# Mutating an antibody Fv against a Cenarchaeum helix-turn-helix regulator

How does an antibody grip a surface crowded with charge? This site, on a helix-turn-helix transcriptional regulator from an unclassified Cenarchaeum, mixes acidic, basic and nonpolar side chains across strands and loops. Water already suits its polar groups, so a binder must compensate for whatever hydration it strips away.

None of these binders has been made or tested; their structures and binding effects are all predictions.

Target sequence: MSRSISLLQLLKYDTTQKILVALADAESRALLLATIKDEKSAAELSEELHIPLSSVYKKLSTLVDLALMEVTRIDVEPRGRKKFKLYKSRIAKAEIRIEGSKPETILELAPN

Starting Fv: VH: QITLKESGPTLVKPTQTLTLTCTVSGFSVTDYIVHWIRQPPGKALEWLGLISFRGNKNYNAAFMSRLTITKDNSKNQVVLTMNNMDPVDTATYYCARGDPISDYFPYWGQGTLVTVSS VL: DIQMTQSPSSLSASVGDRVTITCKASQDIDDDLAWYQQKPGKAPKLLIYDATKRFTGVPDRFSGSGYGTDFTFTISSLQPEDIATYFCQQNDDFPFTFGQGTKLEIK

Computed backbone of the complex, before any changes:
Amino acid sequence: MSRSISLLQLLKYDTTQKILVALADAESRALLLATIKDEKSAAELSEELHIPLSSVYKKLSTLVDLALMEVTRIDVEPRGRKKFKLYKSRIAKAEIRIEGSKPETILELAPN
Amino acid sequence: QITLKESGPTLVKPTQTLTLTCTVSGFSVTDYIVHWIRQPPGKALEWLGLISFRGNKNYNAAFMSRLTITKDNSKNQVVLTMNNMDPVDTATYYCARGDPISDYFPYWGQGTLVTVSS
Amino acid sequence: DIQMTQSPSSLSASVGDRVTITCKASQDIDDDLAWYQQKPGKAPKLLIYDATKRFTGVPDRFSGSGYGTDFTFTISSLQPEDIATYFCQQNDDFPFTFGQGTKLEIK
Repeated sequence: MSRSISLLQLLKYDTTQKILVALADAESRALLLATIKDEKSAAELSEELHIPLSSVYKKLSTLVDLALMEVTRIDVEPRGRKKFKLYKSRIAKAEIRIEGSKPETILELAPN
Repeated sequence: QITLKESGPTLVKPTQTLTLTCTVSGFSVTDYIVHWIRQPPGKALEWLGLISFRGNKNYNAAFMSRLTITKDNSKNQVVLTMNNMDPVDTATYYCARGDPISDYFPYWGQGTLVTVSS
Repeated sequence: DIQMTQSPSSLSASVGDRVTITCKASQDIDDDLAWYQQKPGKAPKLLIYDATKRFTGVPDRFSGSGYGTDFTFTISSLQPEDIATYFCQQNDDFPFTFGQGTKLEIK
């Protein structure tokens, strides 16, 4: 049995695939781009990008789980009992390479 | 090194207005939430309110009618104003920095005792 | 407002003893609880946050547990420098509230 994929390589491949799937989503890319320079709340992103708030929360959750986005701070509403998260992209650039000399897709992420 | 320091009068007469200044260093008031907390002698701490990095404010309802918290970003200062002081307001007053993600207080000023008496 | 009730109000123990202090919230606060040490004339010092996590530089003998309404703070082996008042703080809901404190003395 010489399939040669180590458990570590398999775990890395799974993560790479999940990131590629997330980056294929146009709304997820818009969320990342809108938060490279400035942190923003889900409500601000929903309004700015015209994405339903429920979809913004779902996509932000996925991007945070993949370490592509982070919660930078929690702020407070002036009169309410609510707190809200501020999000910022952890990446400034992503590159995808497919090379005939390599068996797999290479994903390179530059930090923000 | 992160520091906070309260400054202002230590003696105030009843009905007067208290103004305390929290001067901070090692961080910017545009990056962190600053809280005011007081401790009457021998009693529990009381949270008074906060001003956030974006300038949002939240005040304890028990003090809301006479409490104002402001900040000066260029001086890295947060100012507490409390009107109509009473002898029951005698306490040590602290400013404290919150954590960006959670509302616990890793950094406190040394505190300043304010006595309210005629 | 969420009321925080500590037990006991004061406690006397010997060096090396295991010390336990409890804090009860008047409503479910998940793990939004911190523990502080305050020595006379000094500002409070954060020991435990999120009910169970030690803050940076806090010795291993200090620990916390609990979730919901019932929380416990433990010193596994009391040291002479641990003489202080200890209190909890909830950060689940405004206004943030503190326990009345437990004064710890060494025999």

Binder residues carry the prefix VH or VL. Numbering runs sequentially along each chain and follows no antibody convention. Each mutant is made from, and compared with, the working design, meaning the best so far.

## Aspartate in place of VH Pro100

VH Pro100, in CDR-H3, rests against target Arg73 and shares a backbone-to-backbone hydrogen bond with target Ile74. Does aspartate here compromise binding?

Yes, severely, according to the prediction, so proline stays. The mutant has no reliable bound model. A charge complementary to arginine probably cannot replace the ring's packing and its restraint on the backbone.

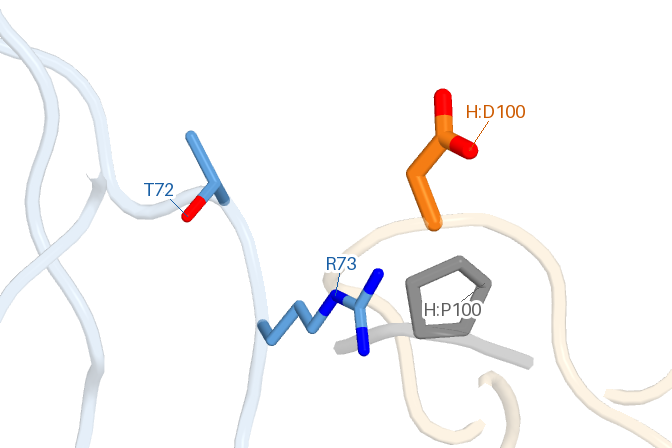
Aspartate in place of VH Pro100 beside target Thr72 and Arg73, with the old side chain gray, the new one orange and target residues blue. The close-ups each come from a single predicted structure, whose polar contacts are dashed; the text goes by what most predictions agree on, which may be fewer bonds.

## Isoleucine in place of VH Asn56

In CDR-H2, VH Asn56 hydrogen-bonds to the target's Asp75 and Val76 backbone and leans on its Pro78. Does isoleucine favour binding or disfavour it?

It favours predicted binding and joins the working design. Isoleucine lies along target Val76, Glu77 and Pro78, suggesting that nonpolar cover is worth more here than the lost hydrogen bonds.

Other contacts shift too. VH Arg54 moves its salt bridge from target Glu44 to Asp75, and VH Ile33 and VH Asp103 settle against target Ile74. VH Thr30 loses its backbone hydrogen bond to target Arg73, and VH Asp103 its salt bridge to target Lys83.

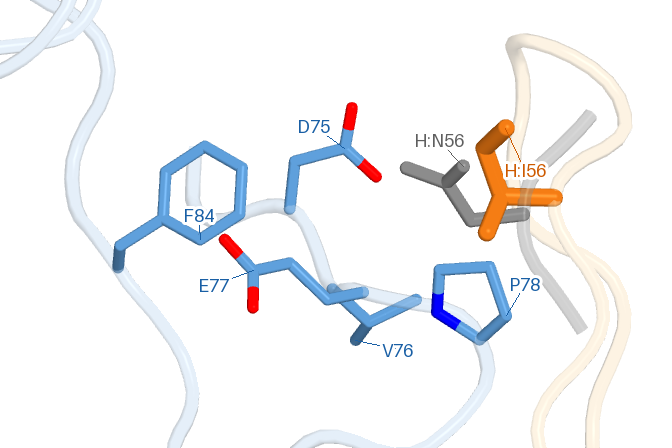
Isoleucine in place of VH Asn56, with target Asp75, Val76, Glu77, Pro78 and Phe84.

## Phenylalanine in place of VH Tyr59

VH Tyr59 only grazes target Pro78. Is binding preserved, improved or reduced with phenylalanine?

Preserved, by computation, and tyrosine is retained. Phenylalanine makes no lasting target contact, while VH Arg54 regains its salt bridge to target Glu44. The hydroxyl seems to matter little at this fringe.

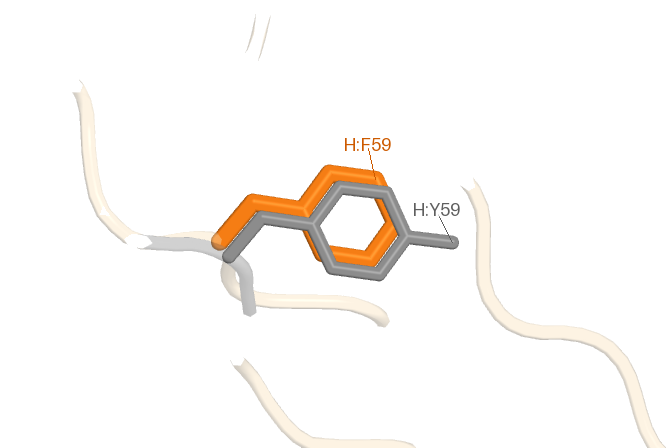
Phenylalanine in place of VH Tyr59, with no target residue near enough to draw.

## Valine in place of VH Leu50

VH Leu50 presses against target Val76. Does valine make a better, worse or equivalent binder?

A far worse one is predicted, with no dependable bound arrangement, and leucine remains. Valine is also nonpolar, but it is shorter and may fail to reach the target.

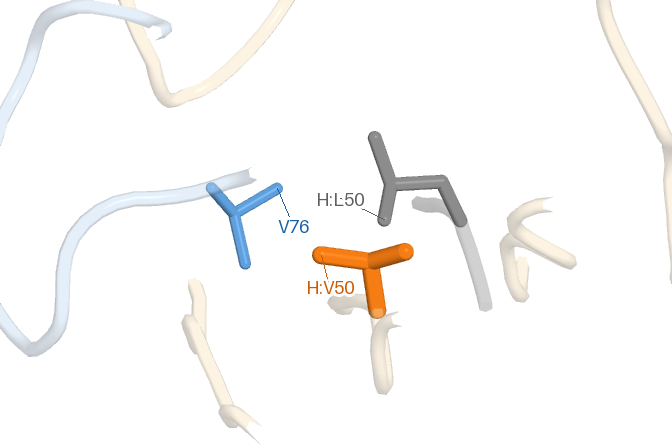
Valine in place of VH Leu50, with target Val76.

## Phenylalanine in place of VH Asn58

In the working design, VH Asn58 hydrogen-bonds to the target backbone at Glu77, Pro78 and Gly80. Is binding compromised by phenylalanine?

Yes, predicted binding falls sharply, and the mutation is dropped. How this mutant would sit is uncertain. A phenyl ring cannot supply the amide's hydrogen bonds, which probably secure the target loop.

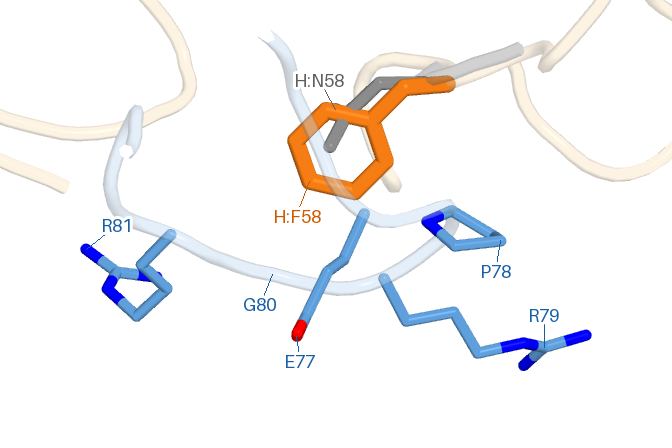
Phenylalanine in place of VH Asn58, laid onto the earlier design's pose, with target Glu77 through Arg81.

## Valine in place of VH Ile33

VH Ile33, in CDR-H1, nestles against target Ile74. Does trimming it to valine favour binding or disfavour it?

It strongly disfavours modelled binding, so isoleucine stays. No trustworthy complex emerges to explain why, though removing a methyl group could loosen a close nonpolar fit.

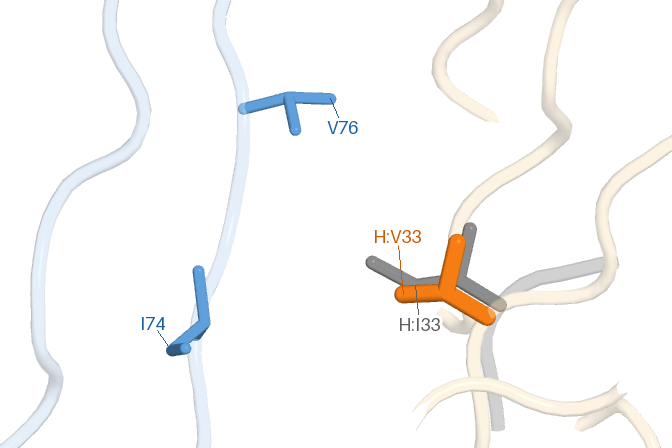
Valine in place of VH Ile33, with target Ile74 and Val76.

## Aspartate in place of VL Phe94

VL Phe94, in CDR-L3, lies against target Val76, Arg81, Lys82 and Lys83, and its backbone hydrogen-bonds to that of Arg81. Is binding preserved, improved or reduced with aspartate?

Greatly reduced, the prediction says, leaving the mutant's placement unresolved. Phenylalanine is kept. Despite the positive charges nearby, a small carboxylate is probably a poor substitute for a broad ring covering valine and the hydrocarbon stems of basic residues.

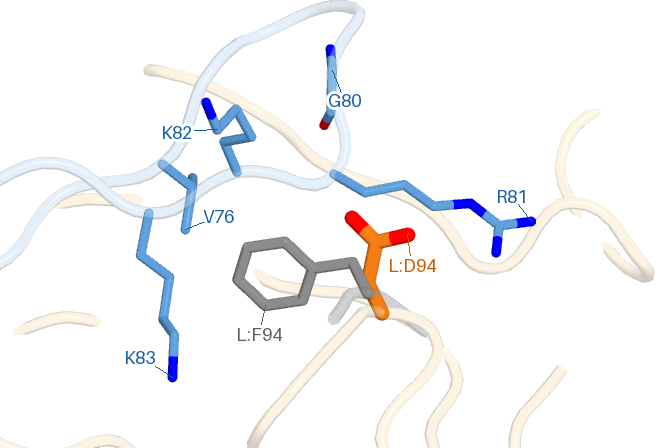
Aspartate in place of VL Phe94, with target Val76 and Gly80 through Lys83.

## Glycine in place of VH Asn58

Glycine removes the side chain with which VH Asn58 bonds to the target loop's backbone. Is this a better, worse or equivalent binder?

Far worse in the prediction, with no credible docking, so asparagine remains. Since glycine adds no bulk, the missing amide is a likelier common cause than crowding for this result and phenylalanine's.

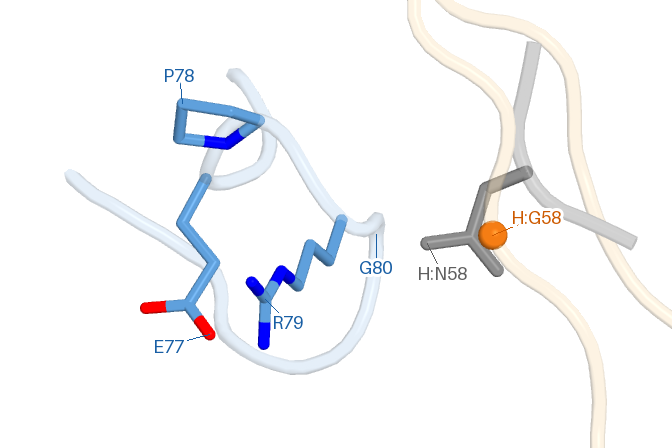
Glycine in place of VH Asn58, with target Glu77, Pro78, Arg79 and Gly80.

## Glutamate in place of VH Ile101

VH Ile101 brushes the target strand from Val71 to Ile74. Does glutamate favour binding or disfavour it?

It disfavours computed binding and is set aside. Glutamate skims target Val71, Thr72 and Ile74 without pairing with Arg73. The backbone hydrogen bond from VH Asp31 to target Arg73 disappears, as does the packing of VH Ile33 against target Ile74. Isoleucine may help seat the surrounding loops.

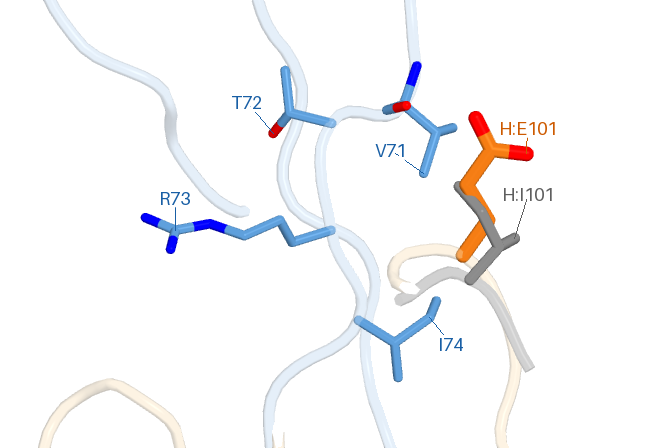
Glutamate in place of VH Ile101, with target Val71 through Ile74.

## Isoleucine in place of VL Asp93

VL Asp93 forms salt bridges with target Arg81 and Lys82 and also rests on that lysine. Is binding preserved, improved or reduced with isoleucine?

Improved, as modelled, and the mutation is carried forward. Isoleucine packs against the same arginine and lysine. Exposed salt bridges often gain little over hydration, so covering these long side chains may pay better than matching their charge.

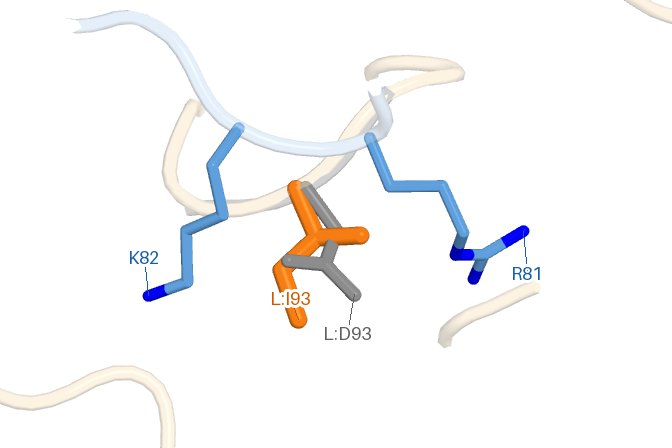
Isoleucine in place of VL Asp93, with target Arg81 and Lys82.

## Alanine in place of VH Asn58

VH Asn58 still bonds to the backbone of target Glu77, Pro78 and Gly80. Does alanine compromise binding?

Yes, the expected loss is large, no convincing complex forms in the model, and asparagine stays. Alanine has neither phenylalanine's bulk nor glycine's flexibility, which strengthens the inference that the hydrogen bonds matter.

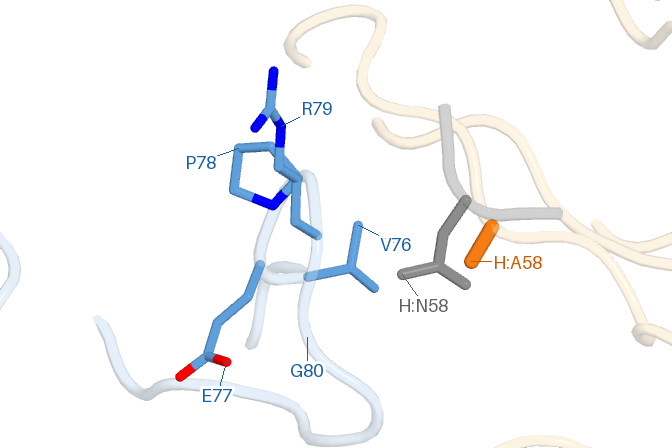
Alanine in place of VH Asn58, with target Val76 through Gly80.

## Tyrosine in place of VL Phe96

VL Phe96 makes glancing contact with target Lys83. Does tyrosine favour binding or disfavour it?

It favours predicted binding, and this mutant becomes the working design. Tyrosine touches the lysine just as lightly, so the contacts do not explain the gain.

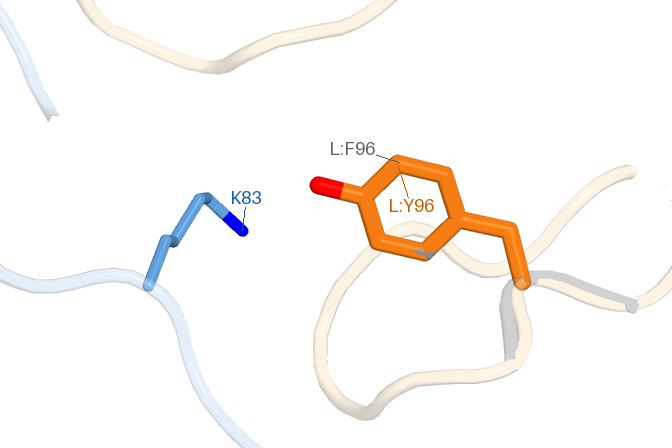
Tyrosine in place of VL Phe96, with target Lys83.

## Valine in place of VH Ile33, alongside VL Ile93 and Tyr96

VH Ile33 now only skims target Ile74, Asp75 and Val76. Is binding preserved, improved or reduced with valine in this setting?

Reduced in the prediction, though less steeply than before, and isoleucine is retained. Valine grazes only target Ile74. VH Phe53 loses its packing against that residue, and VH Asp103 its packing against target Lys83. The larger side chain may therefore support its neighbours.

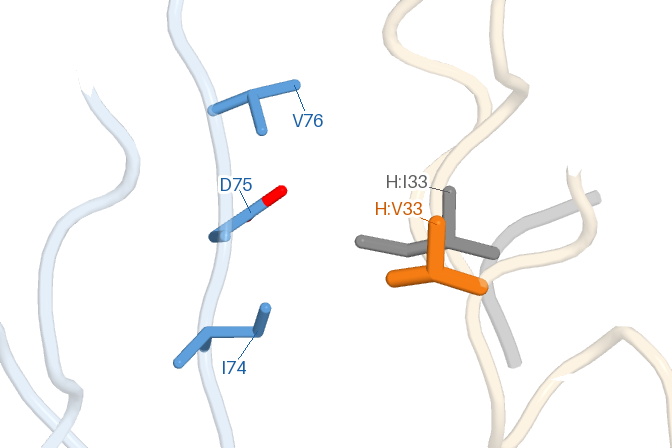
Valine in place of VH Ile33, with target Ile74, Asp75 and Val76.

## Glycine in place of VH Leu50

VH Leu50 continues to bear on target Val76. Does glycine give a better, worse or equivalent binder?

A worse one, by computation, so leucine stays. Glycine has no persistent target contact, and VH Asp103 stops packing against target Lys83. Lost reach again seems likely. Valine's larger penalty comes from a different working design, so it does not show that glycine is preferable.

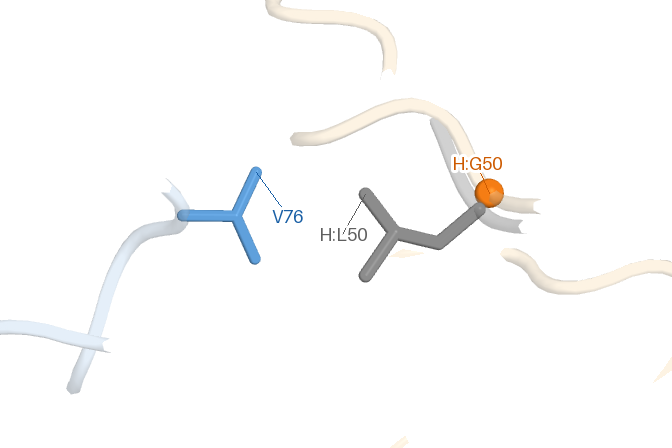
Glycine in place of VH Leu50, with target Val76.

## Valine in place of VH Ile56

VH Ile56 covers target Val76, Glu77 and Pro78. Does valine compromise binding?

No, predicted binding is intact, although without a gain the working design keeps isoleucine. Valine meets the same residues, suggesting that either branched nonpolar side chain provides enough cover.

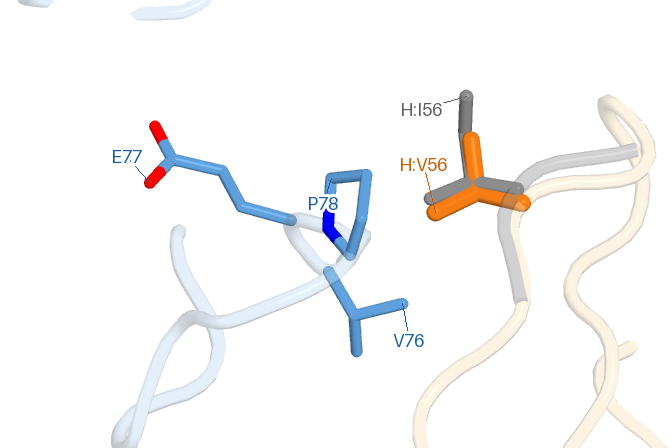
Valine in place of VH Ile56, with target Val76, Glu77 and Pro78.

## Tryptophan in place of VH Phe53

VH Phe53 spreads over target Arg73, Ile74, Asp75 and Leu86. Does tryptophan favour binding or disfavour it?

Neither, it seems from the prediction, and phenylalanine remains. Tryptophan rests on target Arg73, Asp75 and Leu86 and hydrogen-bonds to the backbone of target Ile74, against which VH Ile33 packs again. Either ring apparently serves, and the new bond may merely repay the cost of displacing water.

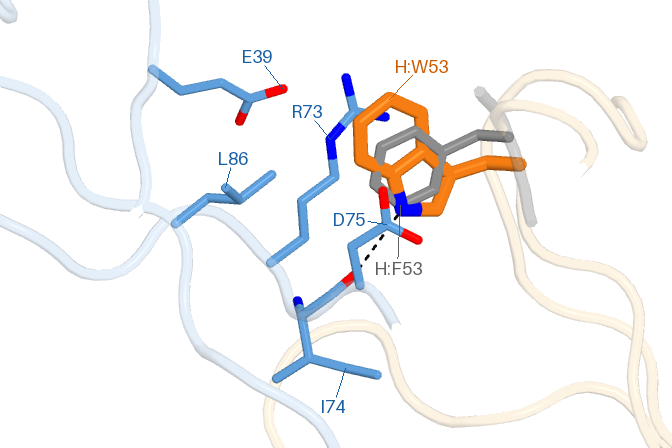
Tryptophan in place of VH Phe53, with target Glu39, Arg73, Ile74, Asp75 and Leu86.

## Tyrosine in place of VH Ile101

VH Ile101 now sits against target Val71. Is binding preserved, improved or reduced with tyrosine?

Reduced, as modelled, so isoleucine stays. Tyrosine keeps that contact, and VH Ile33 gains packing against target Ile74, but VH Asp103 loses its own against target Lys83. As with glutamate, the cost may lie in unsettling nearby residues, though the contacts are inconclusive.

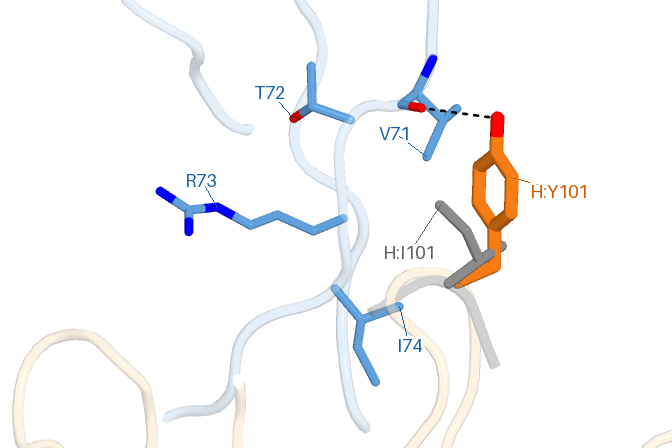
Tyrosine in place of VH Ile101, with target Val71 through Ile74.

## The resulting design

Which design comes out best? It has isoleucine in place of VH Asn56, isoleucine in place of VL Asp93 and tyrosine in place of VL Phe96. It is predicted to bind far better than the starting Fv, with moderate confidence in the modelled interface.

Its sequence: VH: QITLKESGPTLVKPTQTLTLTCTVSGFSVTDYIVHWIRQPPGKALEWLGLISFRGIKNYNAAFMSRLTITKDNSKNQVVLTMNNMDPVDTATYYCARGDPISDYFPYWGQGTLVTVSS VL: DIQMTQSPSSLSASVGDRVTITCKASQDIDDDLAWYQQKPGKAPKLLIYDATKRFTGVPDRFSGSGYGTDFTFTISSLQPEDIATYFCQQNDIFPYTFGQGTKLEIK

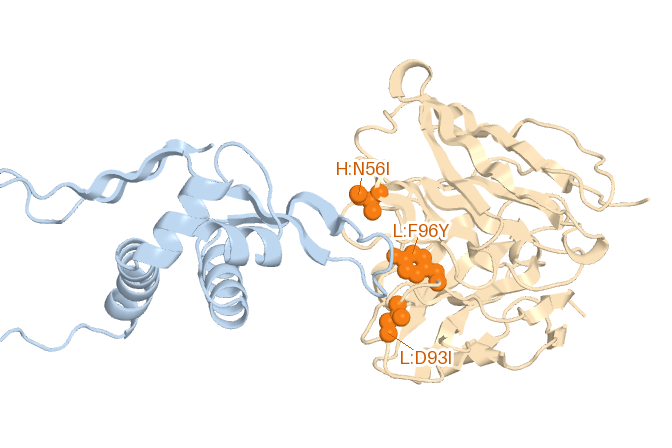
The whole final complex, with the target pale blue, the binder pale orange and side chains that differ from the start as orange spheres.

## What does this target want from a binder?

The predictions favour nonpolar cover combined with hydrogen bonds to the target's backbone. Along the target strand, they favour proline at VH 100, isoleucine at VH 33 and VH 101, and phenylalanine or tryptophan at VH 53. VH Ser52 and VH Arg54 provide polar partners for target Asp75, though no mutant tests them.

Around target Val76 and its loop, they favour leucine's reach at VH 50, isoleucine or valine at VH 56, and asparagine's amide at VH 58. The basic end of the loop suits isoleucine at VL 93 and phenylalanine at VL 94, with tyrosine preferred at VL 96 for reasons that remain unclear.

The predictions argue against shortening VH Ile33 or VH Leu50, removing the amide of VH Asn58, or putting tyrosine at VH 101. They also discourage choosing an acid simply because a target arginine or lysine is near: at VH 100, VH 101, VL 93 and VL 94, the nonpolar residue is expected to give better binding than the acidic one.